An aspartate on a strand of the target, bacterial argininosuccinate lyase, lies at the heart of this binding site. Hydrophobic valine and isoleucine residues flank it, and the nearby loops carry many more acidic side chains.

Target sequence: MFHKRLVTALAFAAIVGSIASPGWALNRHVTVVNNTGFTMVKFYGSNTGSENWEEDILGEDVLPSGSSVDINFDDDSGYCKFDFKAVFEDGDELVRQNVNVCEVATFTYN

Starting minibinder, 69 residues: QPLSEEERRLIELANILLYRRAGRYYVLPRGPDGRIRGRAEEITREEFEELRRLKRAALEELRRRRAAQ

Backbone model:
Amino acid sequence: MFHKRLVTALAFAAIVGSIASPGWALNRHVTVVNNTGFTMVKFYGSNTGSENWEEDILGEDVLPSGSSVDINFDDDSGYCKFDFKAVFEDGDELVRQNVNVCEVATFTYN
Amino acid sequence: QPLSEEERRLIELANILLYRRAGRYYVLPRGPDGRIRGRAEEITREEFEELRRLKRAALEELRRRRAAQ
């Protein structure tokens, strides 16, 4: 007898489908490297649909030249494209738009 | 003078990177050499707040020891 609650056995197939889902395959971790010779004092990364920069990711920390930070850009939006702003100790601000964090593993400021 | 084990651990704790993003909390440990090791690890808000207190205390203690010289 096919039981309607045994349709939950078809949930095994759905679970397998979930395991193979492309969503978990997308890696939004990017290593941000500071090679500029200046200390980075603030860093922002928000998806291209956001109206603002959101929080300074470095917070109370800075990123000296020669250092890097791994940032998980996953914000539950499903976006792959993010805008970056880096602020340096000399007041310089570098903006990079439309960075595909699903495709790049490393983003370097020179 | 070589660093004491206690001072080395204070430096390691002072050097962790803590960040929050999109309602999530992360730690990125550094070794005593200041190099970042591996991928950021997601942690709970409670763990983040505790690590932040410990990092701040380690920074204050290191500053206190240097000022006492």

That aspartate is Asp70. The binder meets it and its neighbors with two strands and adjoining loops, while a helix offers positive charges to the target's Glu60 and Asp61. All structures and effects on binding described here are a computational model's presumably sensible estimates, and none has been measured.

## Trial 1: Leu17 and Ala40

The binder's Leu17 goes to Arg and Ala40 to His. Leu17, on the first strand, rests against the target's Asp61 and Val69, while Ala40, in a loop, touches Asp70 and hydrogen-bonds to it through its own backbone.

The variant comes out far behind the starting design in the prediction and cannot be placed reliably on the target. Either larger, polar side chain may fit poorly, but their effects cannot be separated.

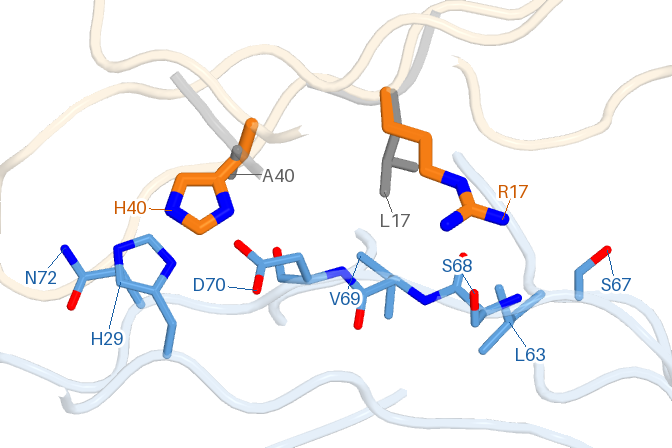
Leu17 to Arg and Ala40 to His overlaid on the earlier pose near Val69 and Asp70, with old side chains gray, new ones orange and target residues blue. Dashes in these pictures mark polar contacts in a single prediction; the text goes by what most predictions agree on, which may be fewer bonds.

## Trial 2: Tyr19 and Gly38

Tyr19 to Val is paired with Gly38 to Leu. The first-strand tyrosine lies against the target's Ile57 and Ile71 and hydrogen-bonds to the backbone of Asp70 and Asn72. The loop glycine only grazes Asp70.

The pair is predicted to impair binding severely, and no dependable pose emerges. Valine lacks tyrosine's reach and hydroxyl, and leucine may restrict the loop, so either could be responsible.

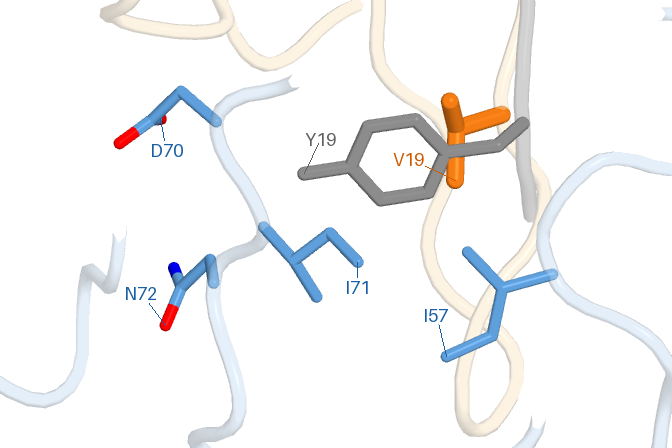
Tyr19 to Val overlaid on the earlier pose, with target Ile57, Asp70, Ile71 and Asn72.

## Trial 3: Arg24 and Arg56

Both Arg24 and Arg56 change to His. Arg24, on the second strand, forms salt bridges with the target's Asp74 and Asp76, and Arg56, on the second helix, pairs with Glu60.

The calculation strongly disfavors the variant and leaves its position uncertain. Histidine is shorter and mostly uncharged at neutral pH, so it probably serves these acidic loops poorly.

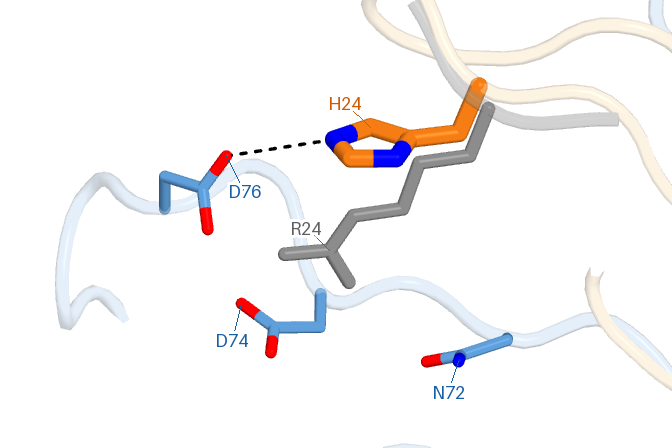
Arg24 to His beside target Asn72, Asp74 and Asp76.

## Trial 4: Ala40

Ala40 to Tyr is made alone, at the loop position that nestles against the target's Asp70.

The modelled interaction gets much weaker, with no trustworthy arrangement of the chains. A bulky ring may keep the binder's backbone from reaching Asp70, which would also fit the histidine in trial 1.

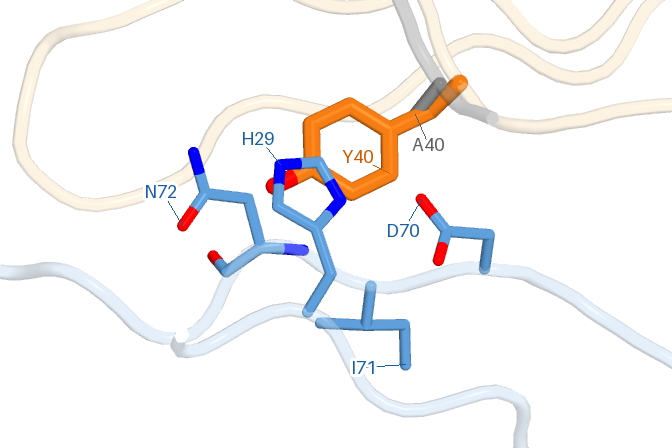
Ala40 to Tyr overlaid on the earlier pose near target His29, Asp70 and Asn72.

## Trial 5: Arg24

Arg24 to Leu puts a hydrophobic side chain in place of the partner of the target's Asp74 and Asp76.

By the score, this is far inferior to the starting design, still the running best. The model finds no convincing complex. Leucine cannot form salt bridges, which suggests that positive charge matters here.

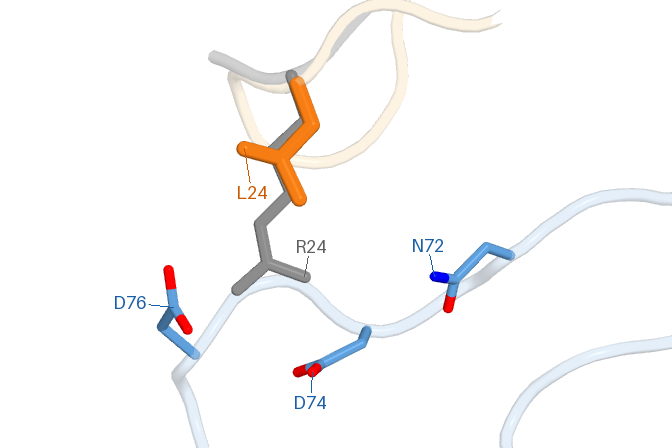
Arg24 to Leu overlaid on the earlier pose near target Asp74 and Asp76.

## Trial 6: Ile16 and Ile36

Two loop residues change, Ile16 to Ser and Ile36 to Met. Ile16 only brushes the target's Asp61, whereas Ile36 sits against Ser68 and Val69.

The variant comes out far ahead in the prediction and becomes the running best, carrying both replacements forward. Ser16 remains marginal, Met36 extends its contacts to the target's Asp70, and the binder's Arg20 gains a salt bridge with Glu55. Flexible, unbranched methionine plausibly follows the target strand better, although serine may also contribute.

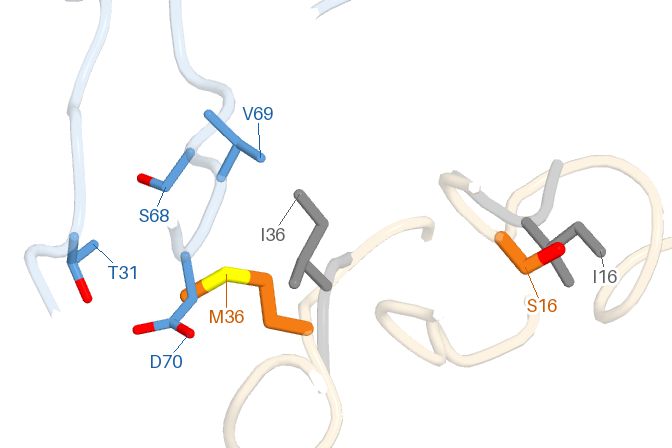
The Ile36 to Met and Ile16 to Ser variant, with target Thr31, Ser68, Val69 and Asp70.

## Trial 7: Met36

Met36 to Phe places an aromatic ring where methionine lies along the target's Ser68, Val69 and Asp70.

This replacement is heavily disfavored by the calculation. Phe36 keeps Ser68 and Val69 but loses Asp70, and the binder's Arg20 parts from Glu55. Shape and flexibility seem to matter here beyond simple hydrophobicity.

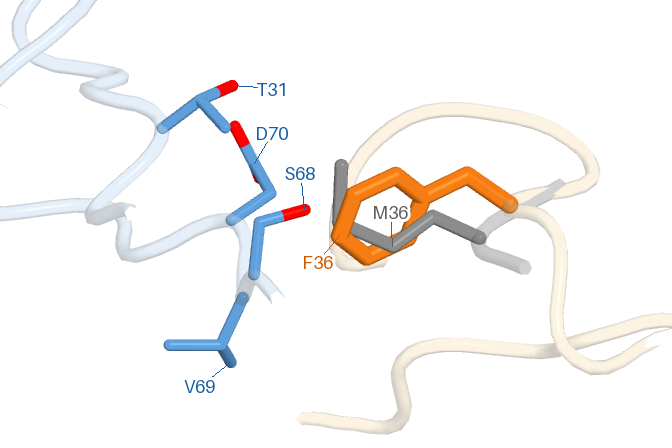
Met36 to Phe beside target Ser68, Val69 and Asp70.

## Trial 8: Met36 and Arg39

Met36 to Val comes with Arg39 to Pro. In this binder loop, methionine covers the target's Ser68 through Asp70, and arginine leans on His29 and Asp70.

The modelled interaction becomes far weaker. Val36 scarcely reaches Ser68, Pro39 only skims His29 and Asp70, and the bridge from the binder's Arg20 to Glu55 disappears. Both side chains are probably too short, and proline may also distort the loop.

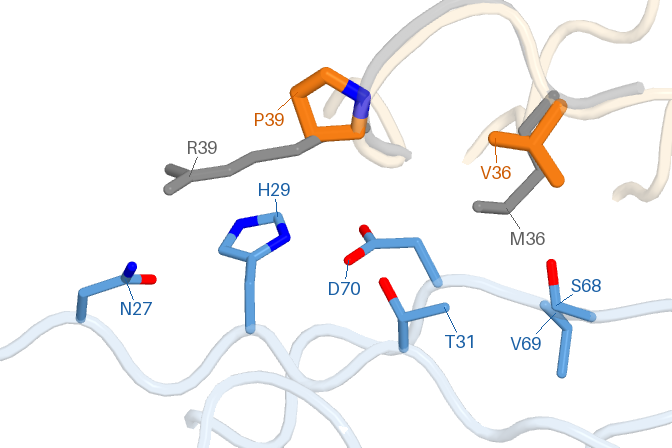
Met36 to Val and Arg39 to Pro, with target His29, Ser68 and Asp70.

## Trial 9: Ala22 and Arg24

Ala22 changes to Glu and Arg24 to Lys. Ala22, in the loop between the binder's strands, touches the target's Asp75, while Arg24 pairs with Asp74 and Asp76.

The variant falls far behind the running best in the prediction, and its placement is unresolved. Since lysine keeps the positive charge, the likelier cause is a glutamate repelled by the acidic loop, though this trial cannot establish that.

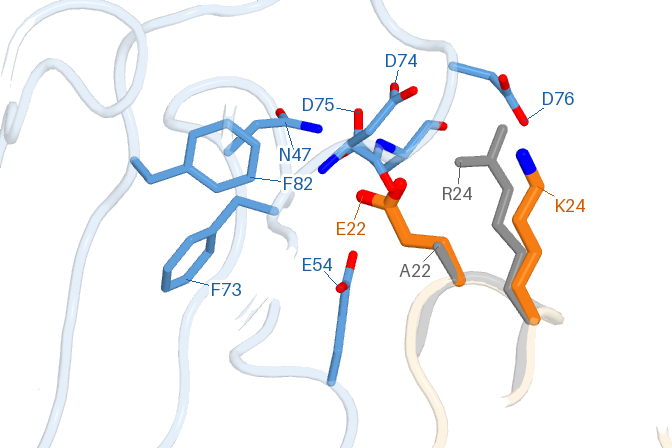
Ala22 to Glu and Arg24 to Lys overlaid on the earlier pose near target Asp74, Asp75 and Asp76.

## Trial 10: Leu17

Leu17 to Ala trims the first-strand side chain that meets the target's Asp61 and Val69.

The replacement is predicted to improve binding and joins the running best. Ala17 hardly reaches either partner, but the binder's Tyr19 gains contact with Asp70, and the backbone of Ala22 regains a hydrogen bond to Glu55 seen in the starting design. Less bulk may let the strand settle more favorably. The binder's Arg20 loses its bridge to Glu55, so that pairing appears dispensable.

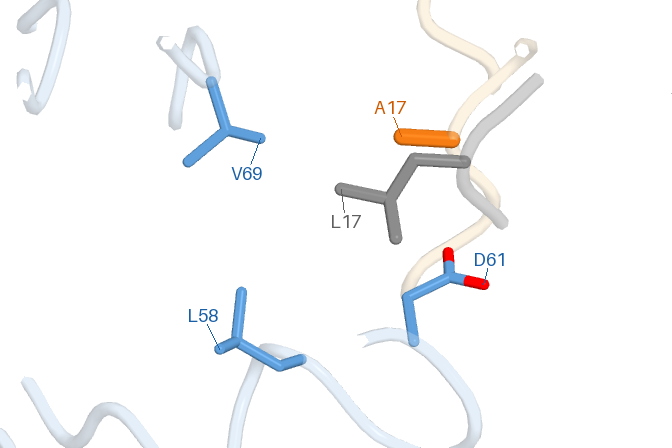
Leu17 to Ala beside target Leu58, Asp61 and Val69.

## Trial 11: Tyr19 and Arg30

Tyr19 to Val is now combined with Arg30 to Glu. Tyr19 contacts the target's Ile57 and the stretch from Asp70 to Asn72, and Arg30, in a loop, hydrogen-bonds to the backbone of Ser68.

The result is far inferior by the score and has no credible pose. Both variants containing Val19 fare badly, which casts suspicion on losing the tyrosine, but neither isolates it.

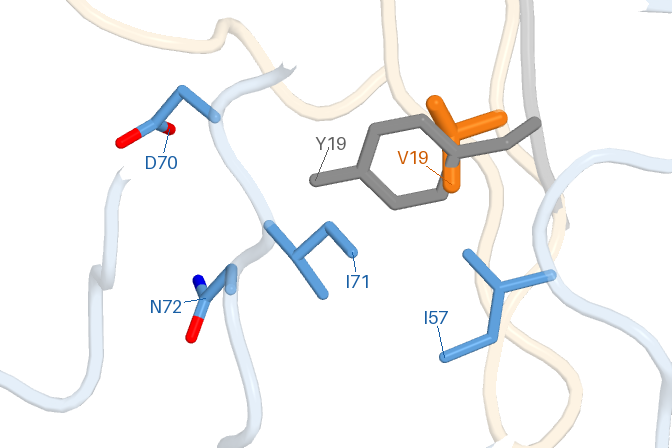
Tyr19 to Val overlaid on the earlier pose, among target Ile57, Asp70, Ile71 and Asn72.

## Trial 12: Arg39

Arg39 to Lys alters the loop residue lying across the target's His29 and Asp70.

The prediction is essentially level, and the running best keeps arginine. Lys39 holds the same partners, although the binder's Tyr19 no longer rests against Asp70. Either long, positive side chain apparently suffices.

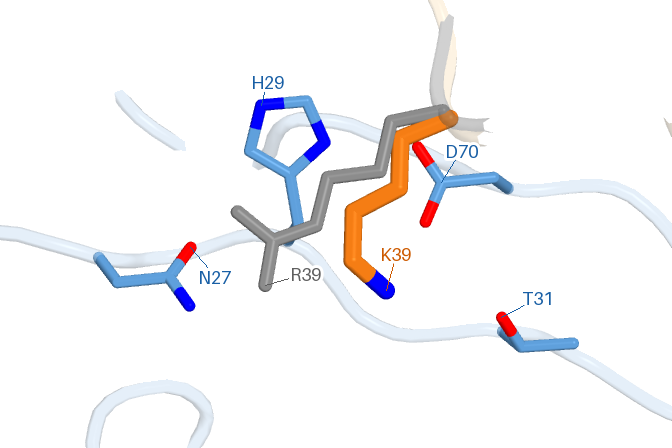
Arg39 to Lys beside target His29 and Asp70.

## Trial 13: Arg39 again

Arg39 to Ile offers the target's His29 and Asp70 a branched hydrocarbon instead.

Binding is predicted to suffer greatly, and the model cannot settle on a complex. Taken with lysine and proline, this suggests that the position needs length, positive charge or both.

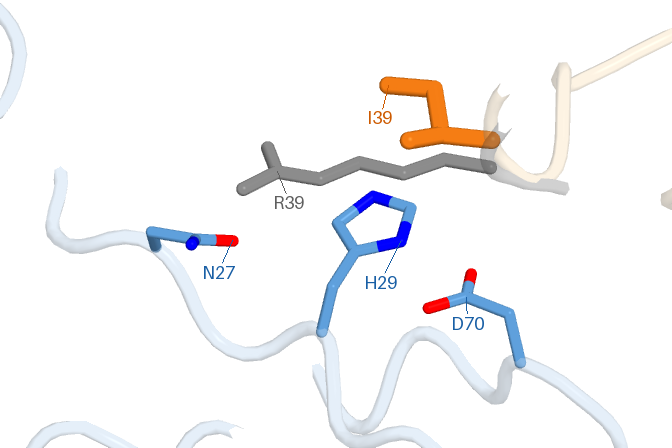
Arg39 to Ile overlaid on the earlier pose near target Asn27, His29 and Asp70.

## Trial 14: Arg56

On the second helix, Arg56 to Lys changes the salt-bridge partner of the target's Glu60.

The calculation has no clear preference, so the replacement is not kept. Lys56 maintains the bridge, and the binder's Arg52 also pairs with Glu60. An added salt bridge evidently need not strengthen the modelled interaction.

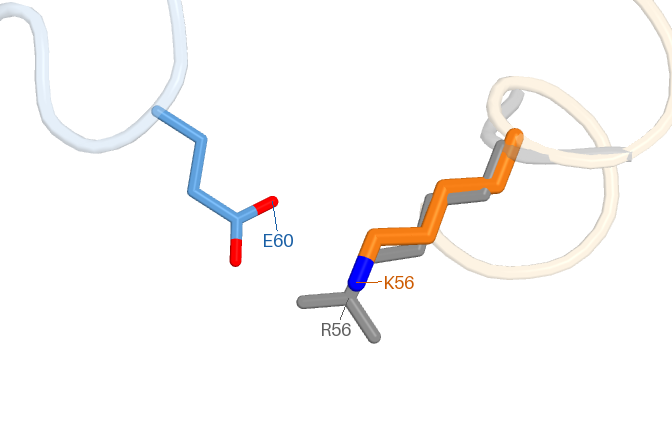
Arg56 to Lys beside target Glu60.

## Trial 15: Arg30

Arg30 to Gln changes only the loop residue that hydrogen-bonds to the target's backbone at Ser68.

The variant is strongly disfavored by the calculation, with no reliable geometry to inspect. Glutamine can donate hydrogen bonds but is shorter and neutral, so reach or charge probably matters. The glutamate in trial 11 would fall short in both respects too.

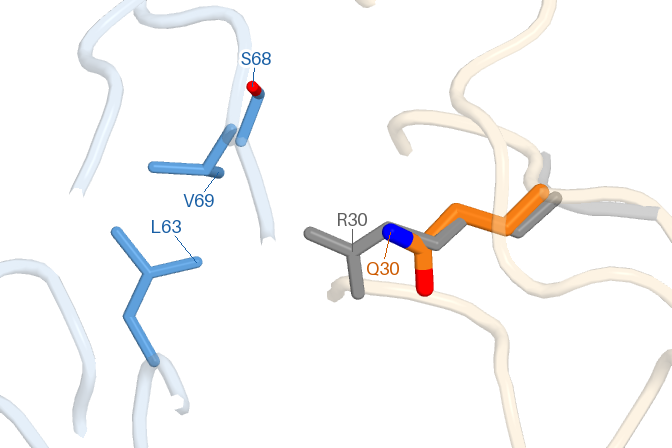
Arg30 to Gln overlaid on the earlier pose near target Leu63, Ser68 and Val69.

## Trial 16: Ala22 and Tyr26

Ala22 to Phe accompanies Tyr26 to Gln. Ala22 touches the target's Asp75 and bonds through its backbone to Glu55, while Tyr26, on the second strand, rests on Asn72.

The modelled interaction weakens sharply, and the pose becomes uncertain. Phenylalanine may crowd the binder's loop, or glutamine may be a poor substitute for the flat tyrosine ring.

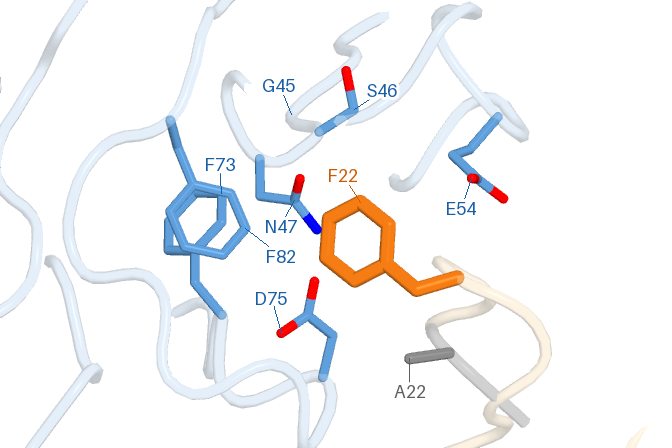
Ala22 to Phe near target Glu54, Phe73, Asp75 and Phe82.

## Trial 17: Arg24 again

Arg24 to Lys is now made alone. The arginine bridges to the target's Asp74 and Asp76 and also hydrogen-bonds to the backbone of Asp74.

The variant roughly ties in the prediction, leaving the running best unchanged. Lys24 keeps the salt bridges without the backbone bond, so charge appears to be the main requirement. This also points toward Glu22 as the problem in trial 9, although that design still had Leu17.

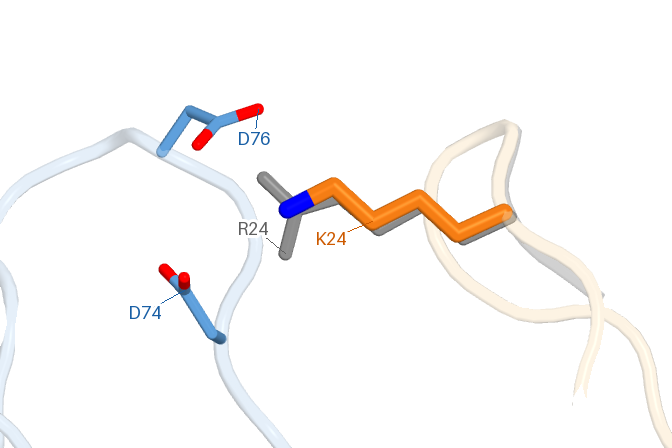
Arg24 to Lys beside target Asp74 and Asp76.

## Trial 18: Arg21 and Arg52

Arg21 changes to Lys and Arg52 to Pro. From the first strand, Arg21 hydrogen-bonds to the target's backbone at Gly45, Phe73 and Asp74 and lies against Ile57 and Phe73. Arg52, on the second helix, has only glancing contact with Glu60.

The pair comes out far behind in the prediction. Lys21 still meets Ile57 and Phe73 and gains salt bridges with Glu54 and Glu55, but its backbone bonding is reduced to Gly45. The binder shifts, separating its Leu28 from Asp70, Lys55 from Asp61 and Arg56 from Glu60. Lysine may be unable to reproduce arginine's spread of hydrogen bonds, proline may disrupt the helix, or both.

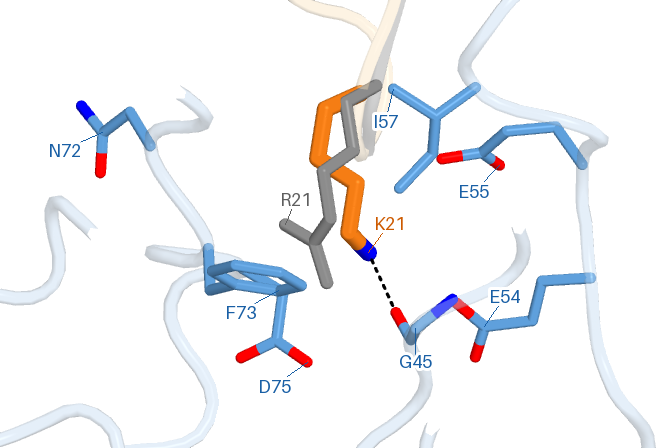
Arg21 to Lys among target Gly45, Glu54, Glu55, Ile57 and Phe73.

## The resulting design

The best design overall comes from trial 10. It carries Ile16 to Ser, Leu17 to Ala and Ile36 to Met, has a confidently modelled interface, and is far superior to the start by the score.

Final sequence: QPLSEEERRLIELANSALYRRAGRYYVLPRGPDGRMRGRAEEITREEFEELRRLKRAALEELRRRRAAQ

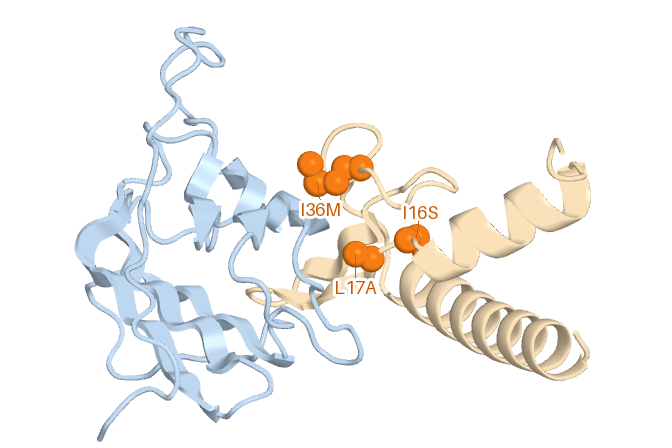
The whole final complex, with the target pale blue, the binder pale orange and side chains that differ from the start as orange spheres.

The predictions favor a binder that fits closely along the target strand around Asp70. They prefer a small residue at binder positions 17 and 40, and flexible methionine at 36, which in the final model touches the target's Thr31 as well as Ser68 through Asp70. The binder's Tyr19 and Arg21 combine hydrophobic contact with hydrogen bonds to the target's backbone, supported by Tyr26 and Leu28. These seem worth keeping, although none is tested alone.

Around this core, the calculation favors long, positive side chains on the binder: arginine at 30, and arginine or lysine at 24, 39 and 56, with Lys55 also pairing with the target's Asp61. It argues against shorter, neutral residues at binder positions 24, 30 and 39, and against aromatic rings at 36 and 40. On the less certain evidence of paired replacements, it also disfavors an acidic or bulky residue at 22 and proline in the contacting loop or helix.